Mutating a nanobody against sporulation protein YqfC

The target is sporulation protein YqfC from Eubacteriales: MKNPVKNRKKDVEMLADSIGIPGTSVSLPVLTLIGNKEMYIENIKSIMEYDDTCVKVLTRRGVVYIAGERLDIGYLDEDEISIKGKIIEITFD

The starting nanobody, numbered sequentially along its chain: QVQLVESGGGLVQAGGSLRLSCAASGATDTLKTMTWFRQAPGKEREFVAAVILSYDLTTYLPSVKGRFTISRDNAKNTVYLQMSSLKPEDTAVYYCGGINSYSARYEENVDYWGQGTQVTVSS

The predicted pose of the binder on its target:
Amino acid sequence: MKNPVKNRKKDVEMLADSIGIPGTSVSLPVLTLIGNKEMYIENIKSIMEYDDTCVKVLTRRGVVYIAGERLDIGYLDEDEISIKGKIIEITFD
Amino acid sequence: QVQLVESGGGLVQAGGSLRLSCAASGATDTLKTMTWFRQAPGKEREFVAAVILSYDLTTYLPSVKGRFTISRDNAKNTVYLQMSSLKPEDTAVYYCGGINSYSARYEENVDYWGQGTQVTVSS
């Protein structure tokens, strides 16, 4: 199932504007958090690691490390992943 | 409807190895994830390992990581659990599960279960 937030007026435009570059024109990773229980990462290359406390996602800008508890994958396709569970820390490589 | 059949269980000495197989048949094109769970006597069923089929993305229970390897034969709709460095605490009935979603680690999300195969590790 695709990211349901993606079909609404998104903060993606606001996020891209806040860092001073056009949104998807440079294929930057786009992170959407719904509280600390669910997140979506768009424009990913691959999943490097997945367990209940850590998900590592390769993007064109490096690895995004998601640390948490009881993590699980809700949705996955070629360029997008959703992660469910308790998200505690997001680190950019 | 999907049917899952496990095989390969048995008795093995501590430190030994065993390979479990899970053959899927029926409407298998609906499966996105195949998973292994185990249940020791008096305990709840616990997650062991899973593979998200389209991406060959694997995930493991921490206590078996590095000792167990989940793999699959793309041509035969079969998933394997290679177990090495076995310990008495690995003794359990091992169940194969099929999942129509990308969830991998939680029993309540499993759509189809096999009958289970006993693994006994003697000290």

Every structure and binding outcome here comes from computation, and none from measurement.

If the starting design acquires R105G, which way does binding move?

Result: Downward, by prediction. The binder's R105, in CDR3, lies against target Y50, D51 and D52 and forms a salt bridge with D52. Glycine offers this acidic loop neither charge nor side chain, which probably explains why no reliable binding pose emerges.

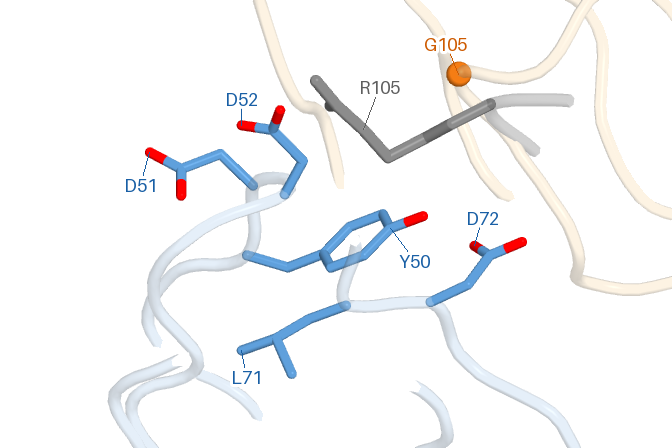
R105G near target Y50, D51 and D52, with the old side chain in gray, the new residue in orange and target residues in blue. These views use one predicted model apiece and draw its polar contacts as dashes; the discussion ignores those that don't recur across predictions.

Does L57R+Y102W improve binding?

Result: No, a large regression is predicted. The binder's L57, in CDR2, rests on target I47 and Y50. Its Y102, in CDR3, covers target I73, Y75 and L76 and hydrogen bonds to the L76 backbone. The variant cannot be placed with confidence. Positive charge or extra bulk may suit these largely hydrophobic patches poorly, but the two effects cannot be separated.

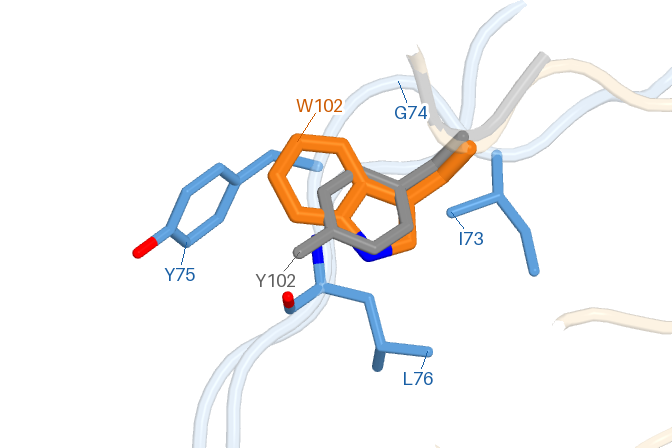
Y102W beside target I73, G74, Y75 and L76.

Does S103Y reduce the binder's affinity?

Result: Yes, predicted affinity falls. The binder's S103, in CDR3, hydrogen bonds to target D72. With the much larger tyrosine there is no dependable pose, so the cause remains uncertain.

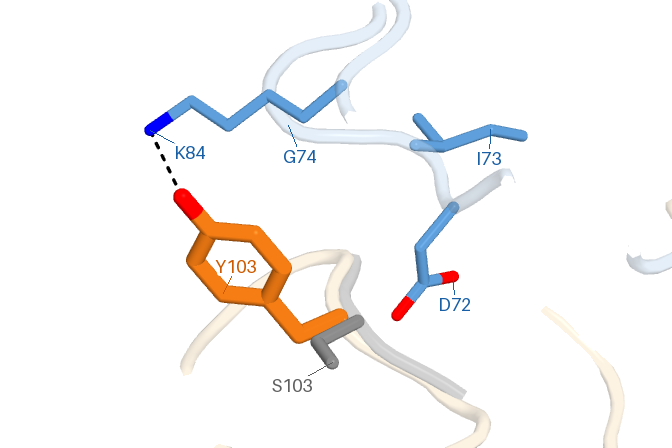
S103Y beside target D72, I73, G74 and K84.

What verdict describes the predicted binding consequence of Y102R?

Result: Decline. The drop is steep, and no convincing complex forms. A flexible, positively charged side chain is probably a poor substitute for the ring lying on target I73, Y75 and L76.

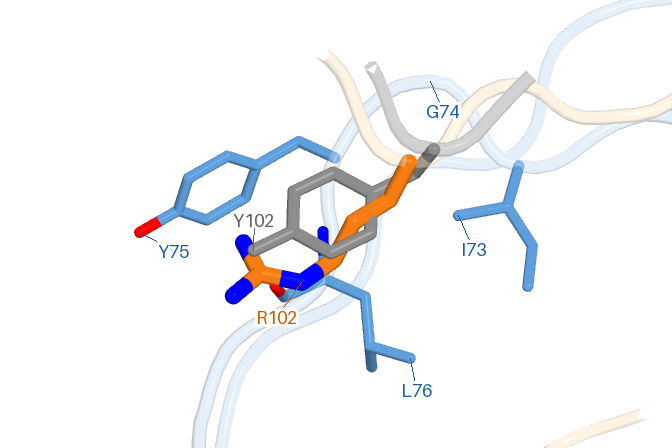
Y102R with target I73 through L76.

If Y102I were built, would it beat the running best?

Result: Probably not; it is expected to fall short. Isoleucine still touches target I73 and L76, but gives up Y75 and the hydrogen bond to the L76 backbone. Hydrophobicity alone seems insufficient here.

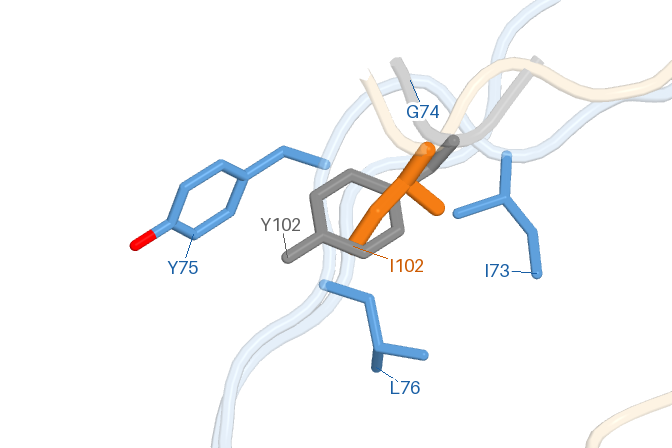
Y102I with target I73, Y75 and L76.

Is Y102D+S103Y worth synthesizing for tighter binding?

Result: Probably not; predicted binding is about unchanged. The binder's D102 keeps contact with target Y75 and the bond to the L76 backbone, but no longer packs against I73 or L76. Its Y103 trades serine's bond to target D72 for packing against D72, G74 and K84, a hydrogen bond to K84 and a backbone pairing with I73. Since S103Y alone is unfavorable, aspartate appears to compensate for it. The starting design remains the running best.

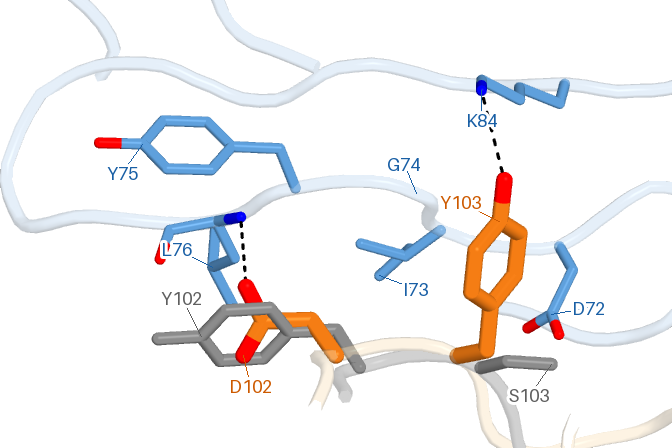
Y102D+S103Y with target D72 through L76 and K84.

If the running best acquires Y102F, which way does binding move?

Result: Upward, by prediction. Phenylalanine keeps the ring against target I73, Y75 and L76, while the hydrogen bond to the L76 backbone disappears. The tyrosine hydroxyl seems dispensable, though the contacts do not explain the gain. Y102F is carried forward.

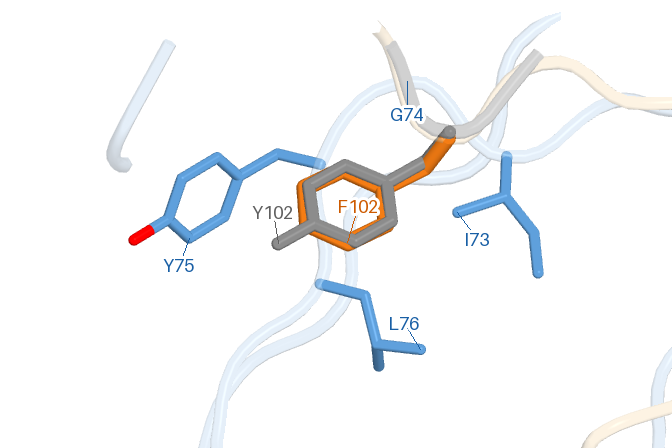
Y102F beside target I73, Y75 and L76.

Does Y55E+L57W+S103N represent an improvement?

Result: No, modelled binding is far weaker. In the running best, the binder's Y55, in CDR2, lies on target L76 and D77, its L57 meets target I47 and Y50, and its S103 bonds to target D72. The variant has no trustworthy pose. Glutamate may repel target D77 and tryptophan may crowd its site, but no single mutation can be blamed.

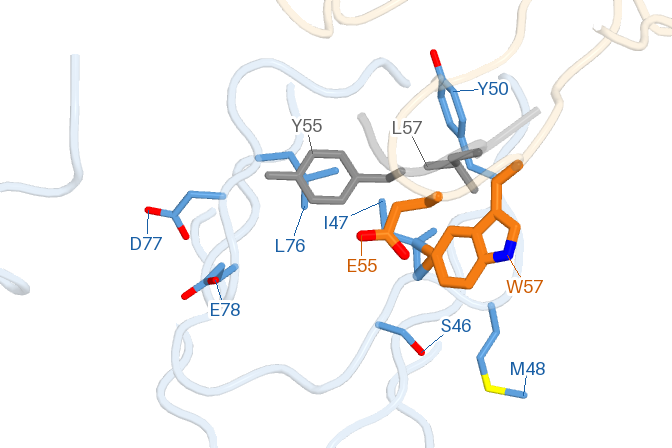
L57W and Y55E near target I47, Y50, L76 and D77.

Does Y55L reduce affinity for the target?

Result: Yes, computed affinity drops. Leucine reaches target L76 but not D77. Elsewhere, the binder's K65 loses its salt bridge to target E49, while its I52 gains contact with target Y50. Either loss could contribute, so this does not establish that position 55 needs a ring.

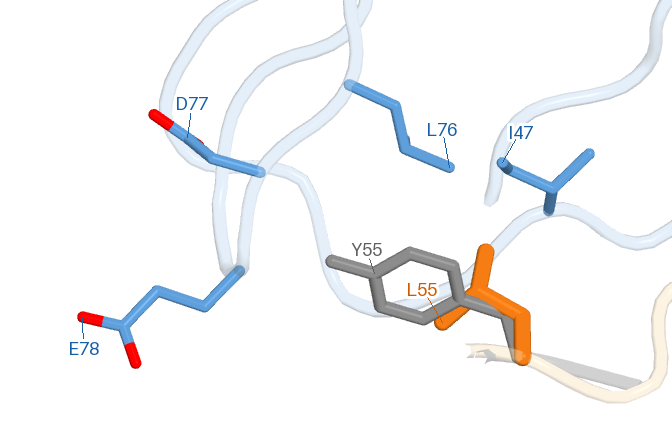
Y55L near target I47, L76, D77 and E78.

What is F102I+R105E+Y106R predicted to do to binding?

Result: Decline. The loss is large, with no credible pose. The mutations remove the binder's ring from target I73, Y75 and L76, reverse the charge facing target D52, and replace CDR3's Y106, which rests on target R70 and D72 and bonds to the backbone of R70 and L71. Repulsion between glutamate and the acidic loop is one plausible contributor.

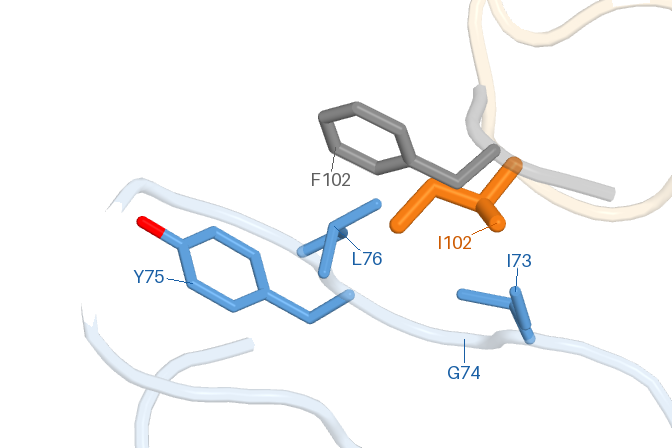
F102I, with the variant laid onto the earlier design's pose, beside target I73 through L76.

If L57V+F102D were built, would it outdo the running best?

Result: Most likely yes, by a wide predicted margin. The smaller valine preserves leucine's contacts with target I47 and Y50. Aspartate lets go of target I73, keeps Y75 and L76, and adds a hydrogen bond to the L76 backbone, a role suited to a carboxylate.

Nearby, the binder's S103 switches its hydrogen bond from target D72 to the I73 backbone. Its R105 backbone now bonds to target D72, and its I52 meets target L76. CDR3 may fit the strand more closely, although neither mutation can take sole credit. Both are carried forward.

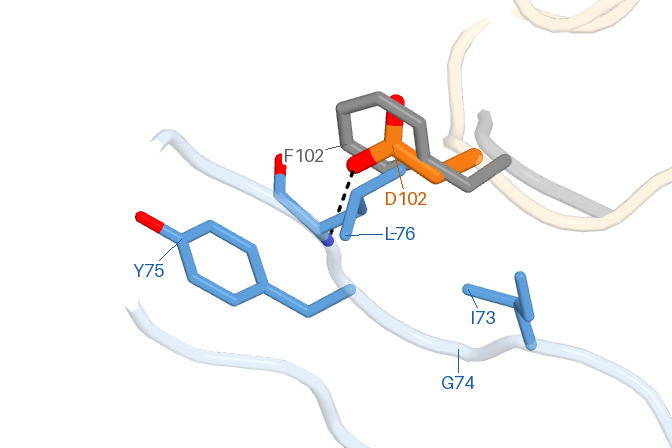
F102D beside target I73, G74, Y75 and L76.

Is S103M worth making if the goal is tighter binding?

Result: No, it is predicted to bind worse. The binder's S103 bonds to the target I73 backbone through both its backbone and its hydroxyl, and also bonds to target K84. Methionine loses these bonds and only grazes the site, suggesting that serine's short, hydrogen-bonding side chain fits better.

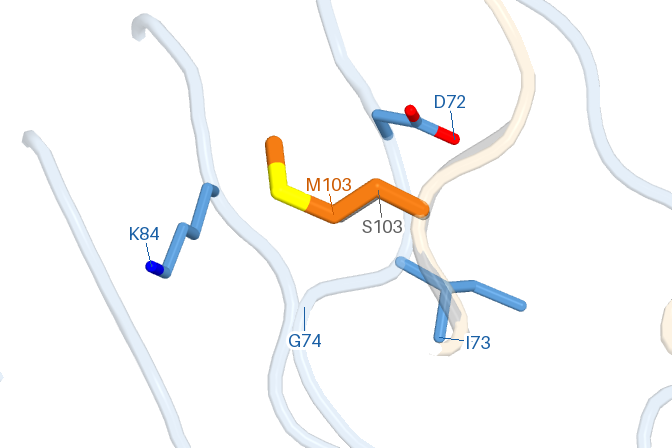
S103M among target D72, I73, G74 and K84.

If the running best acquires Y55D+T58G, where does binding go?

Result: Sharply downward, by prediction. The binder's Y55 now lies along target L76, D77 and E78, while its T58, also in CDR2, only brushes target Y50. No reliable complex emerges for the variant. Aspartate may be repelled by the acidic neighbors, and glycine may loosen CDR2.

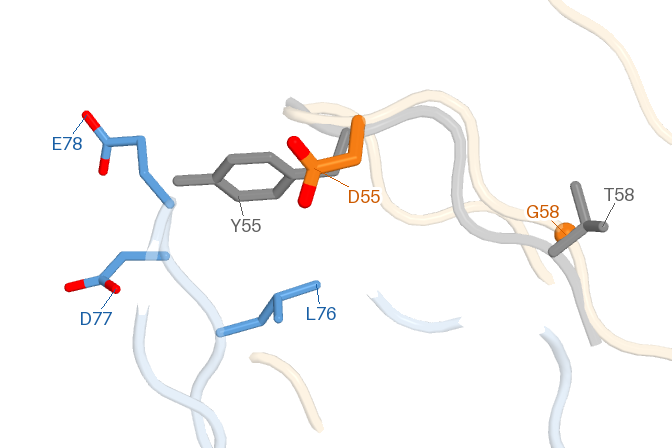
Y55D+T58G, laid onto the earlier design's pose, with target L76, D77 and E78.

Does Y55V+V57T+S103A improve on the running best?

Result: No, it is a predicted regression. The binder's V55 retains target L76 but loses D77 and E78. Its T57 still meets target I47 and Y50, bringing a hydroxyl to a hydrophobic patch. Its A103 keeps the backbone pairing with target I73 but lacks serine's other bonds to I73 and K84. Any of these changes could matter.

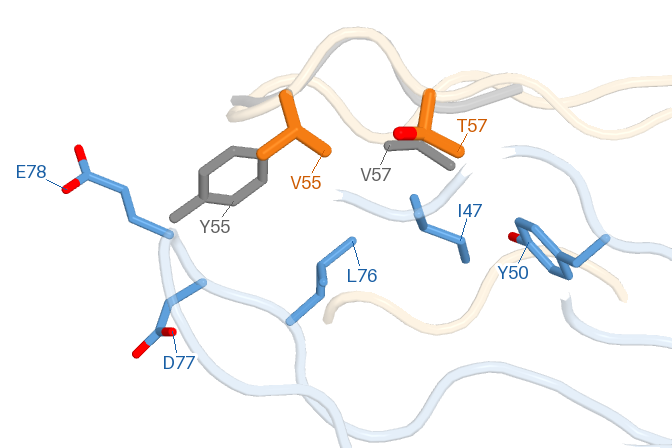
V57T and Y55V with target I47, Y50, L76, D77 and E78.

Does D102N+Y106V reduce affinity?

Result: Yes, predicted affinity falls a long way. The binder's D102 sits against target Y75 and L76 and bonds to the L76 backbone, while its Y106 rests on target R70 and D72 and bonds to the L71 backbone. The variant finds no dependable pose. Neutral asparagine may accept the hydrogen bond less well, and valine lacks tyrosine's reach and hydroxyl; either could be responsible.

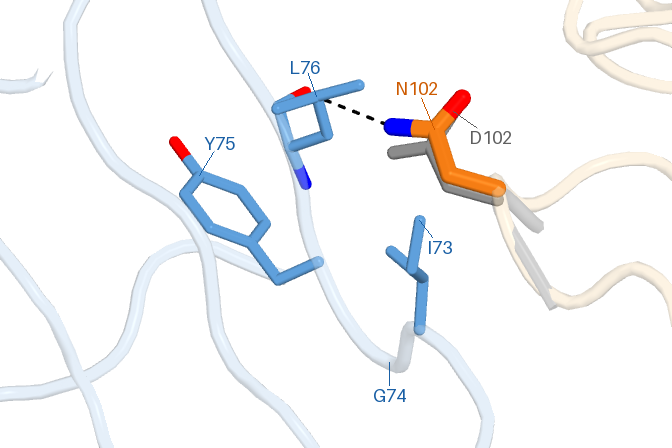
D102N beside target I73, G74, Y75 and L76.

What verdict sums up the predicted effect of Y55A+N100T+N109D on binding?

Result: Improvement. Alanine gives up tyrosine's packing on target L76, D77 and E78, and scarcely reaches L76. In CDR3, binder position 100 has no lasting target contact before or after. The binder's N109 only skims target D72 and K84, whereas D109 forms a salt bridge with K84, despite sitting near the like charge of D72.

The binder's T58 also gains a hydrogen bond to target E49, and its I52 shifts from target L76 to Y50 and I73, while its R105 and Y106 lose some contact. The salt bridge is a plausible source of the gain, but it is not tested alone. All three mutations are carried forward.

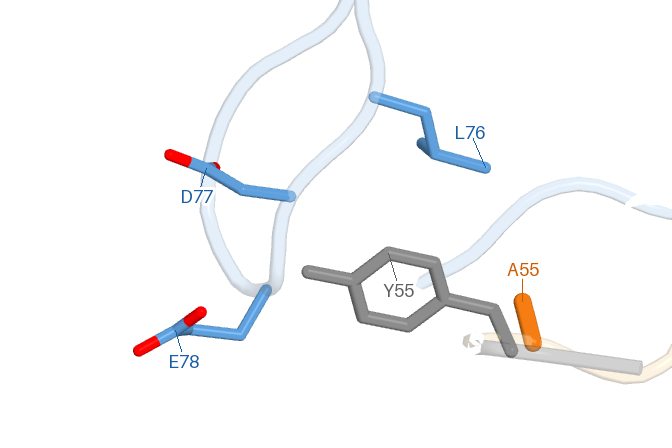
Y55A near target L76, D77 and E78.

If S101G+D102Y+A104S were built, would it beat the running best?

Result: Probably not; it is expected to fall far short. In CDR3, the binder's S101 just brushes target G74, its D102 meets target Y75 and L76, and its A104 backbone bonds to target D72. The variant yields no convincing complex. Added flexibility at 101 and added bulk at 102 and 104 may disturb the loop's fit along the strand.

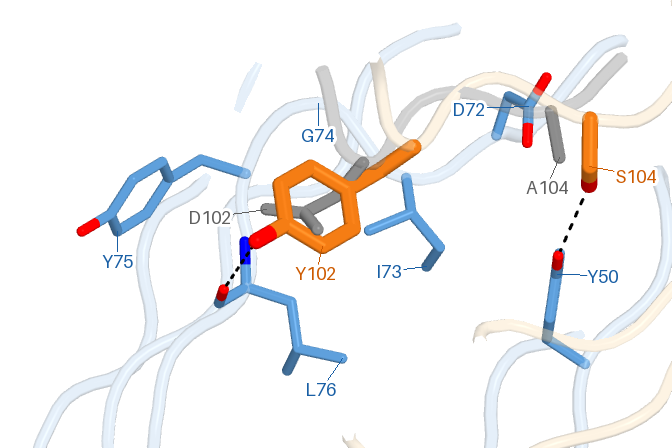
D102Y and A104S with target Y50 and D72 through L76.

Is D102Y+D109N worth synthesizing for tighter binding?

Result: No, it is predicted to bind much worse. Tyrosine keeps aspartate's contacts with target Y75 and L76, including the backbone bond, and adds I73 and G74. Asparagine loses the salt bridge to target K84. Elsewhere, CDR3 regains some earlier contacts, but the binder's I52 leaves target Y50 and its T58 loses hydrogen bonds to target E49 and Y50. The two aspartates appear valuable together, though their separate shares are unknown.

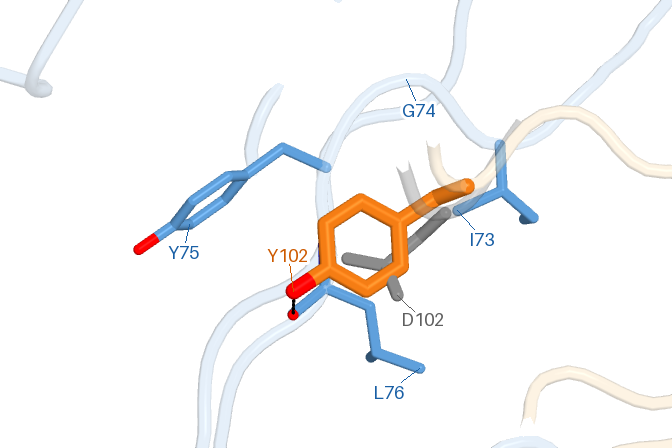
D102Y beside target I73, G74, Y75 and L76.

The best design overall is Y55A+L57V+N100T+Y102D+N109D, predicted to bind far better than the start, with a confidently modelled interface: QVQLVESGGGLVQAGGSLRLSCAASGATDTLKTMTWFRQAPGKEREFVAAVILSADVTTYLPSVKGRFTISRDNAKNTVYLQMSSLKPEDTAVYYCGGITSDSARYEEDVDYWGQGTQVTVSS

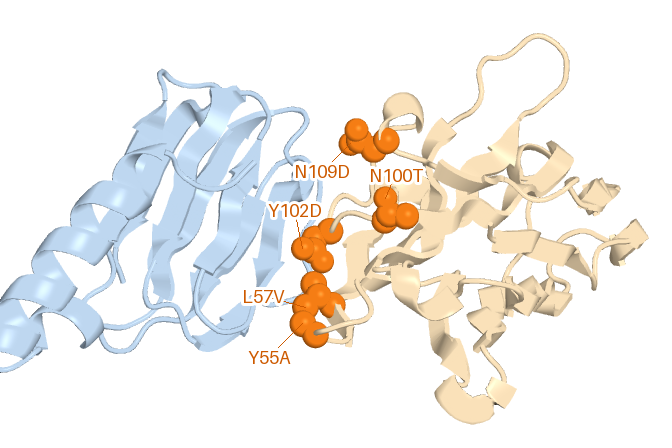
The whole final complex, with the target in pale blue, the binder in pale orange and the side chains that differ from the start as orange spheres.

The predictions favor a CDR3 that hydrogen bonds along the target strand from D72 to L76. The binder's D102 bonds to the target L76 backbone, its S103 to target I73 and K84, and its A104 and R105 backbones to target D72, with its Y106 lying alongside. Complementary charges flank this stretch: binder R105 meets target D52, and binder D109 meets target K84. In CDR2, modest hydrophobic side chains at 52 and 57 cover target I47, Y50 and I73, while the threonines at 58 and 59 and framework Y60 and K65 engage target E49 and Y50. Position 55 can be alanine, at least alongside N100T+N109D.

The predictions disfavor glycine at binder position 105, arginine or isoleucine at 102, and methionine or tyrosine as a lone change at 103. With less certainty, because these mutations come only in combinations, they also argue against acidic residues at 55 or 105, bulky residues at 57, and replacing the tyrosine at 106.